# Redesigning a nanobody against an N-acetyltransferase domain

Our target is an N-acetyltransferase domain-containing protein from the Terrabacteria group.

Target sequence: MVGGVVVQIDLETKRNSLDLLFVDGNHKGKDLGLTIWQAIEQAYPDTEVWETHTPYFEVRNIHFYVNKCGFQIVEFFNPAHPMEHVPNFPDAELFFRFEKRMK

Starting nanobody, numbered sequentially along the chain: EVQLVESGGGLVQTGGSLRLSCTASGSIVRFMKMGWYRQVPGTQYELVAGIGLFGKISYEDSVKGRFTISRDNAKNTLYLQMNSLKPEDTGMYYCAGYEIHRRKTSWGQGTQVTVSS

Every structure and every effect of a change here is inferred from computer predictions, not measured.

## 1. M32V

We begin with M32V in the binder's CDR1, where Met32 rests against the target's His53, Met83 and Phe95. The prediction marks this change as affinity-enhancing, and the mutant becomes our parent sequence. Valine keeps the same partners, so perhaps a compact, less flexible side chain fits this largely hydrophobic patch more easily.

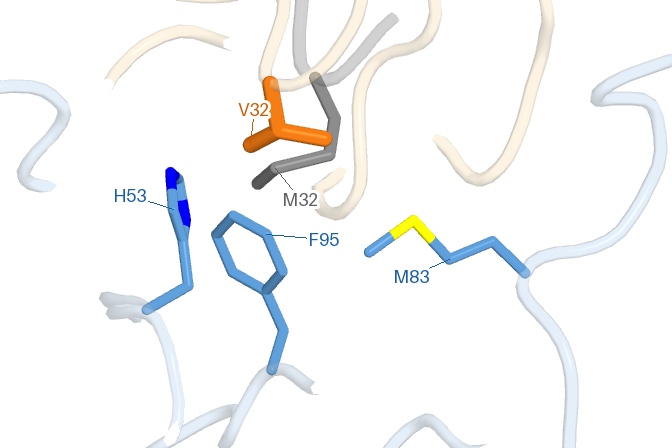
M32V, with the old side chain in gray, the new one in orange, and target His53, Met83 and Phe95 in blue. Here and below, any dashes link polar atoms that lie close in one sampled model; the text follows the consensus of the predictions, so the two can differ.

## 2. K56S

K56S shortens a CDR2 lysine lying against target Asp91 and Glu93. Against the parent sequence, it likely ties on binding, so we leave it behind. Serine hydrogen-bonds to Glu93 but gives up Asp91, plausibly an even trade.

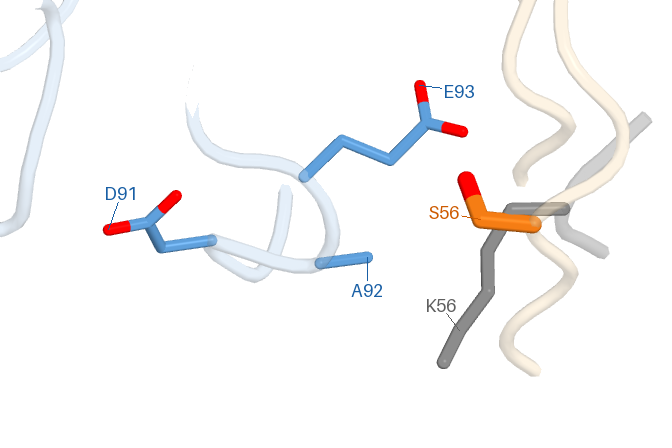
K56S beside target Asp91, Ala92 and Glu93.

## 3. K33S/F54Y

Now take K33S/F54Y. Binder Lys33 touches target Phe89 and bonds to the Asp91 backbone, while binder Phe54 lies on target Pro55 and Phe95. Predicted binding is essentially unaffected, and the parent sequence stays. Both new residues keep those nonpolar partners, which may be why losing the backbone bond is tolerated.

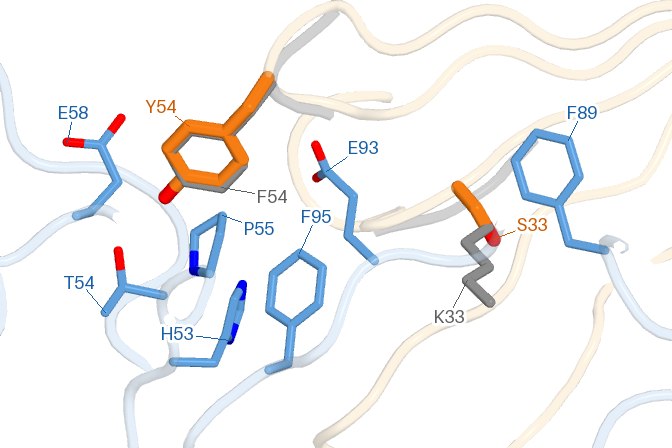
K33S/F54Y near target Pro55, Phe89 and Phe95.

## 4. G52S/F54Y

G52S/F54Y pairs the same tyrosine with a change at binder Gly52, which only grazes target Glu93. Binding should persist about unchanged, so neither change is kept. Serine adds a hydrogen bond to Glu93 to no evident benefit, and tyrosine again seems to stand in for phenylalanine.

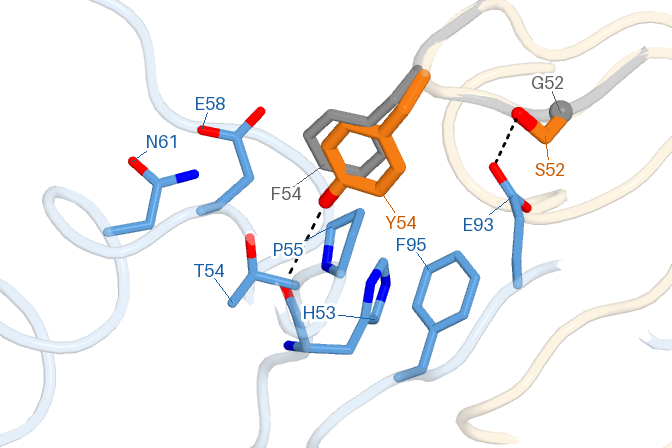
G52S/F54Y near target Pro55, Glu93 and Phe95.

## 5. I57V/Y98P

I57V/Y98P alters binder Ile57, which has no consistent target partner, and CDR3's Tyr98, which leans on target Met83 and Val86. The pair is predicted to be strongly affinity-reducing, and we drop it. No reliable bound arrangement emerges, so we can only suspect that proline removes useful packing or distorts the backbone.

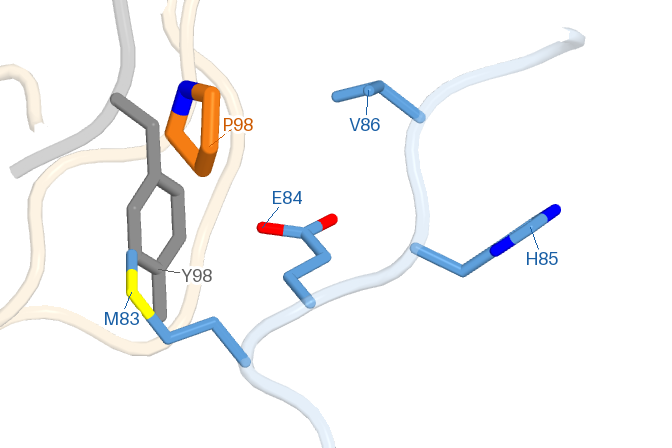
Y98P beside target Met83 through Val86.

## 6. Y98V/T105Y

Y98V/T105Y replaces that tyrosine along with binder Thr105, which hydrogen-bonds to the backbone of target His85. This mutant likely loses heavily on binding and is discarded. Again the nanobody cannot be placed with confidence. Both original residues hold the same target loop, so its grip may suffer from either change.

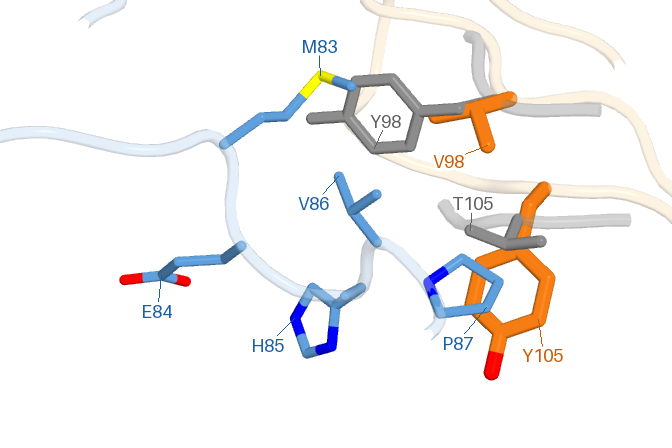
Y98V/T105Y along target Met83 through Pro87.

## 7. V32L/R103K

V32L/R103K enlarges the binder's Val32, on target His53, Met83 and Phe95, and replaces CDR3's Arg103, salt-bridged to target Glu75. Modelled binding is far worse, so the parent sequence stands. Leucine loses His53, and lysine loses the salt bridge, merely brushing target His85. Notice that both swaps preserve chemical class; shape and reach probably matter too.

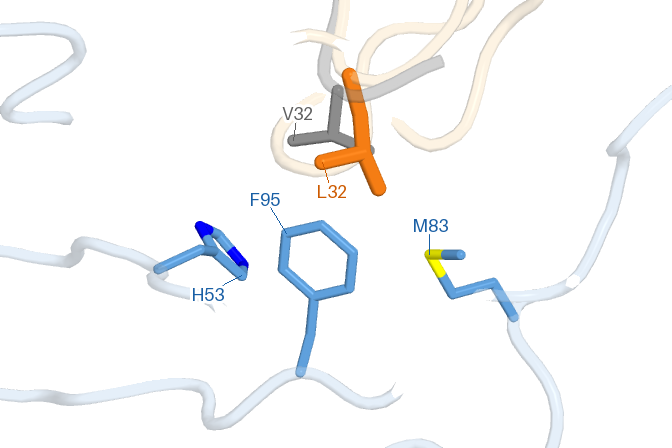
V32L among target His53, Met83 and Phe95.

## 8. V32I/L53I

V32I/L53I changes that same valine and binder Leu53, which skims target Asp19 and His53. With these applied, binding should weaken, and we keep neither. Ile32 retains valine's partners, while Ile53 makes no lasting contact. Such small differences do not clearly explain the loss.

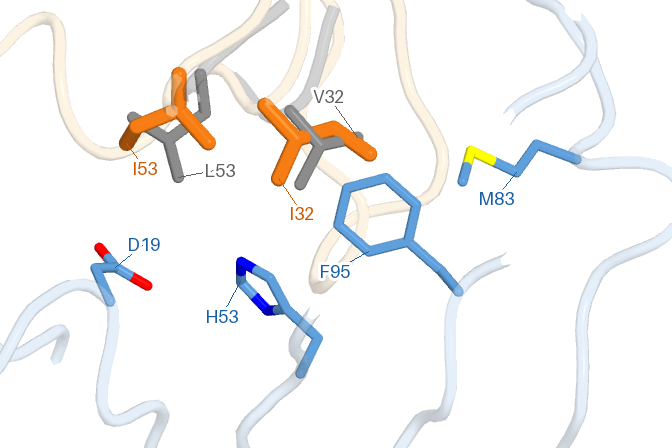
V32I/L53I near target Asp19, His53, Met83 and Phe95.

## 9. K33Q/L53K

K33Q/L53K replaces binder Lys33, on target Phe89 and the Asp91 backbone, and the lightly engaged Leu53. The computed verdict is affinity-enhancing, giving us a new parent sequence. Gln33 lies against target Met83 and Phe89. Lys53 hydrogen-bonds to target His53 and the Asp19 backbone, and binder Phe54 gains a backbone bond to target Glu93. A long side chain with a polar tip plausibly uses partners that leucine cannot, though this mutant alone cannot separate the changes.

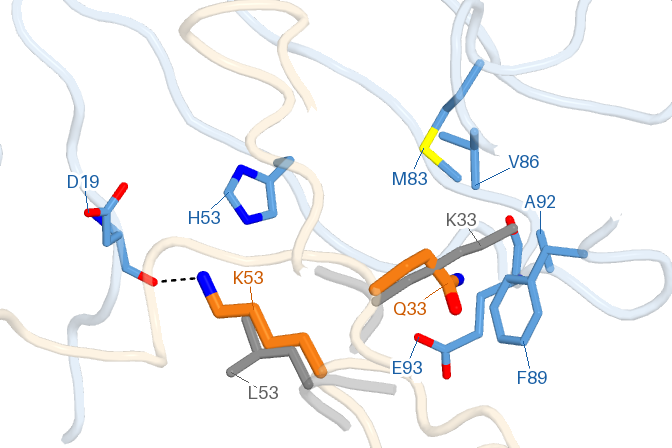
K33Q/L53K near target Asp19, His53, Met83 and Phe89.

## 10. Q33K/K56S

Q33K/K56S changes binder Gln33, on target Met83 and Phe89, and binder Lys56, on target Asp91 and Glu93. It likely wins on binding and becomes the parent sequence. Lys33 now forms a salt bridge with Asp91 and bonds to the target's Pro90 backbone. Ser56 and the binder's Gly55 backbone both hydrogen-bond to Glu93, apparently seating CDR2 against this acidic loop.

Look back at mutant 2, which only tied. This sequence differs from it solely by L53K, so Lys53 earns credit in this setting.

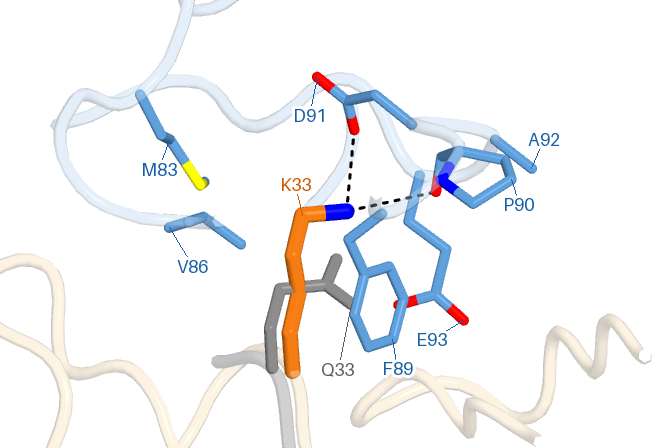
Q33K near target Met83, Phe89, Pro90 and Asp91.

## 11. K33E/S56K

K33E/S56K reverses the binder charge facing target Asp91 and replaces the serine bonded to target Glu93. Predicted binding is worse, and we retain the parent sequence. Glu33 keeps only target Phe89, and Lys56 touches Glu93 without hydrogen bonding. The lost bonds, and an acid placed near an acidic loop, are likely reasons.

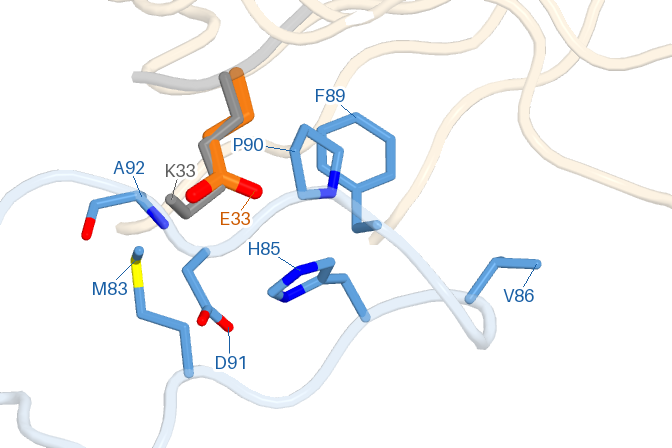
K33E near target Phe89, Pro90 and Asp91.

## 12. V29N/K53L

V29N/K53L changes CDR1's Val29, against target Val6 and Leu20, and binder Lys53, bonded to target Asp19, His53 and Glu93. Binding should weaken sharply, so we pass on it. Asn29 puts a polar amide against the same hydrophobic partners. Leu53 loses lysine's bonds, and neighboring CDR2 backbone bonds to Glu93 vanish too. Both effects may contribute.

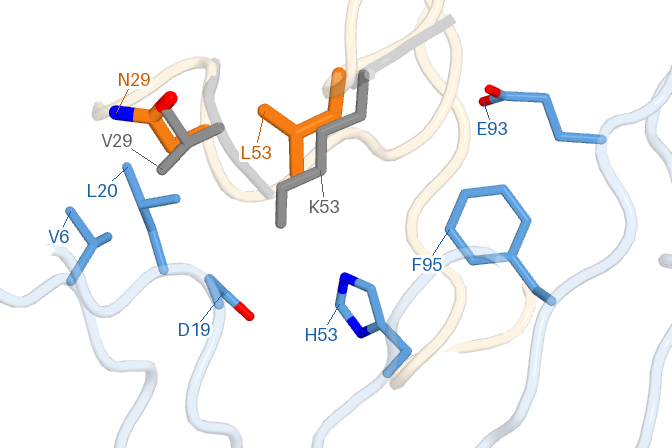
V29N/K53L near target Val6, Asp19, Leu20, His53 and Glu93.

## 13. G35S/S56R

G35S/S56R enlarges binder Gly35, barely in reach of target Phe89, and Ser56, the partner of target Glu93. The prediction is strongly affinity-reducing, and neither change stays. Ser35 adds no real contact, Arg56 lacks serine's hydrogen bonds, and binder Lys33 loses its salt bridge. Added bulk at either site may displace the target loop.

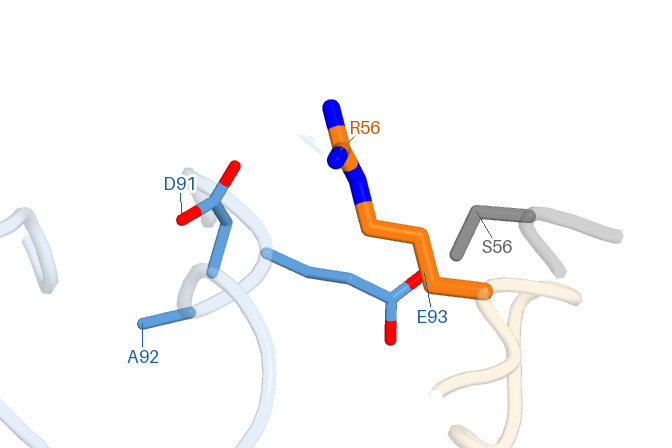
S56R beside target Asp91, Ala92 and Glu93.

## 14. R30H/F54K

R30H/F54K replaces binder Arg30, hydrogen-bonded to target Gln8, and binder Phe54, against target Pro55, Glu58 and Phe95. It likely loses on binding by a wide margin and is set aside. His30 keeps Gln8 and adds target Asp19, but Lys54 loses Phe95 and the backbone bond to target Glu93. Since tyrosine is tolerated at 54, the missing aromatic ring is a reasonable suspect, though unproven.

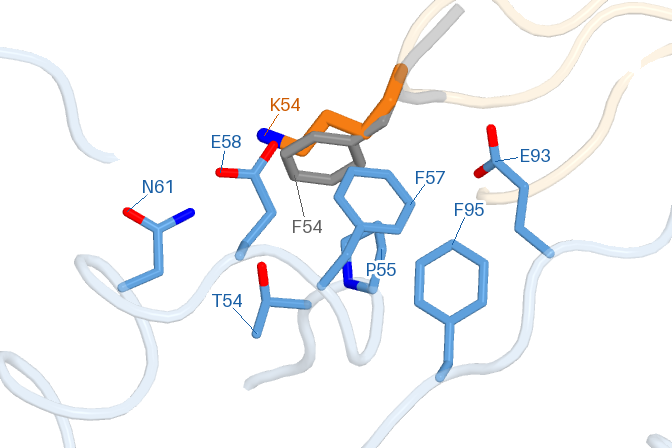
F54K near target Pro55, Glu58, Glu93 and Phe95.

## 15. G52L/T105Y

G52L/T105Y adds bulk at binder Gly52, close to target Glu93, and binder Thr105, bonded to the target's His85 backbone. Expected binding is far worse, so the parent sequence remains. Leu52 reaches target Phe89 and Tyr105 reaches target Val86, but the His85 bond and binder Lys33's salt bridge disappear. The new packing may push the loop away from its polar partners.

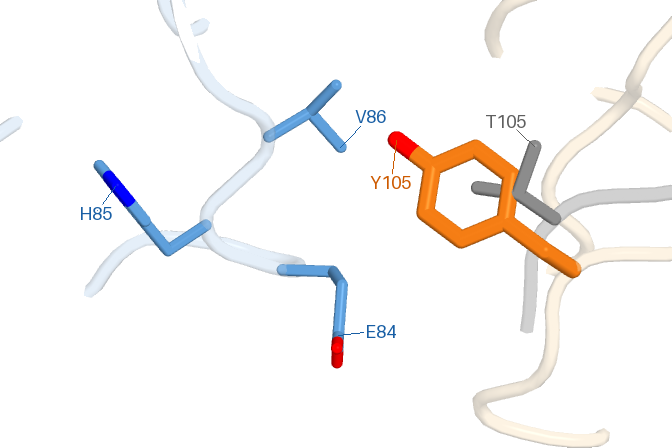
T105Y beside target Glu84, His85 and Val86.

## 16. I100Y

I100Y changes a CDR3 isoleucine nestled among target His53, Phe77, Met83, Phe95 and Arg97. Binding should weaken greatly, and isoleucine stays. Tyrosine gains a hydrogen bond to target Glu75 but leaves His53 and Phe95, and binder Val32 and Lys53 also lose their hold on His53. The ring is probably too large for this site.

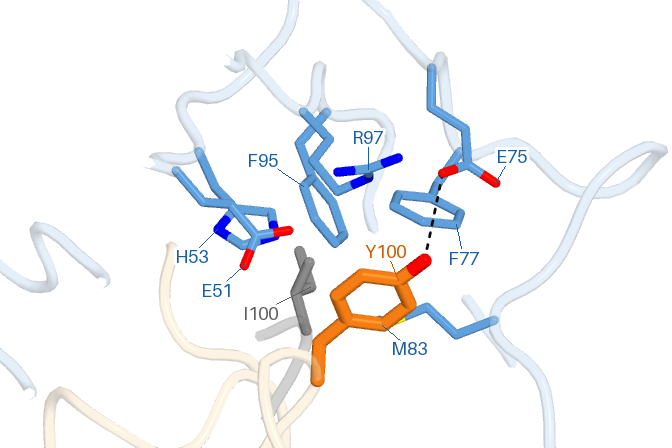
I100Y among target His53, Glu75, Phe77, Met83, Phe95 and Arg97.

## 17. R30Y/Y98W

R30Y/Y98W replaces binder Arg30, bonded to target Gln8, and binder Tyr98, on target Met83 and Val86. The pair is predicted to be affinity-reducing and is not kept. Tyr30 touches target Val6, Gln8 and Asp19 without the hydrogen bond. Trp98 spreads over target His85, Val86, Pro87 and Phe89, while both it and binder Ile100 lose Met83. Broader contact apparently fails to repay those losses.

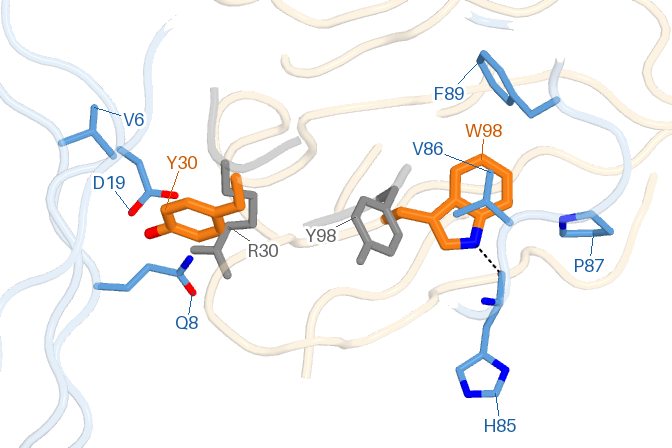
R30Y/Y98W near target Val6, Gln8, Asp19, His85, Val86 and Phe89.

## What this target wants from a binder

Our best design is mutant 10, which carries M32V/L53K/K56S relative to the start. Its interface is confidently modelled, and its predicted binding is far better than the starting nanobody's.

Final sequence: EVQLVESGGGLVQTGGSLRLSCTASGSIVRFVKMGWYRQVPGTQYELVAGIGKFGSISYEDSVKGRFTISRDNAKNTLYLQMNSLKPEDTGMYYCAGYEIHRRKTSWGQGTQVTVSS

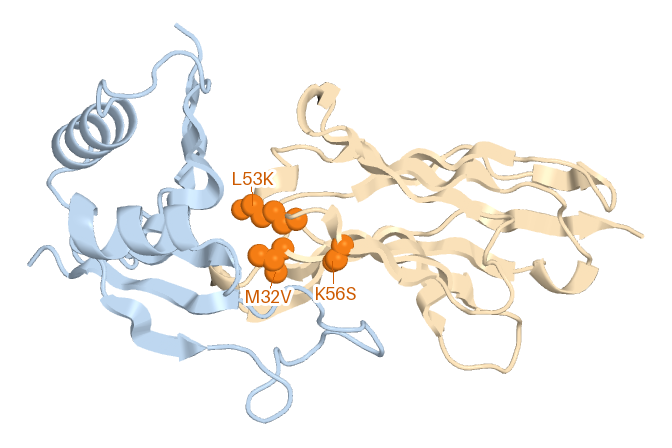
The final complex, with the target in pale blue, the binder in pale orange and the changed side chains as orange spheres.

The predictions favor compact hydrophobic side chains, binder Val32 and Ile100, on the target's His53, Met83 and Phe95 patch. In CDR2 they favor Lys53 reaching target Asp19 and His53, an aromatic ring at 54, and small residues at 52 and 56 beside target Glu93. Along the target's Met83 to Glu93 loop, they favor keeping binder Lys33 for its charge, Tyr98 for packing and Thr105 for hydrogen bonding. Binder Val29, Arg30 and Arg103 also appear worth keeping, opposite target Leu20, Gln8 and Glu75 respectively.

On the binder, the predictions most directly disfavor tyrosine at 100. The other warnings come from paired changes and are less certain: an acid at 33, lysine at 54, proline, valine or tryptophan at 98, and bulky replacements at 32, 52, 56 or 105.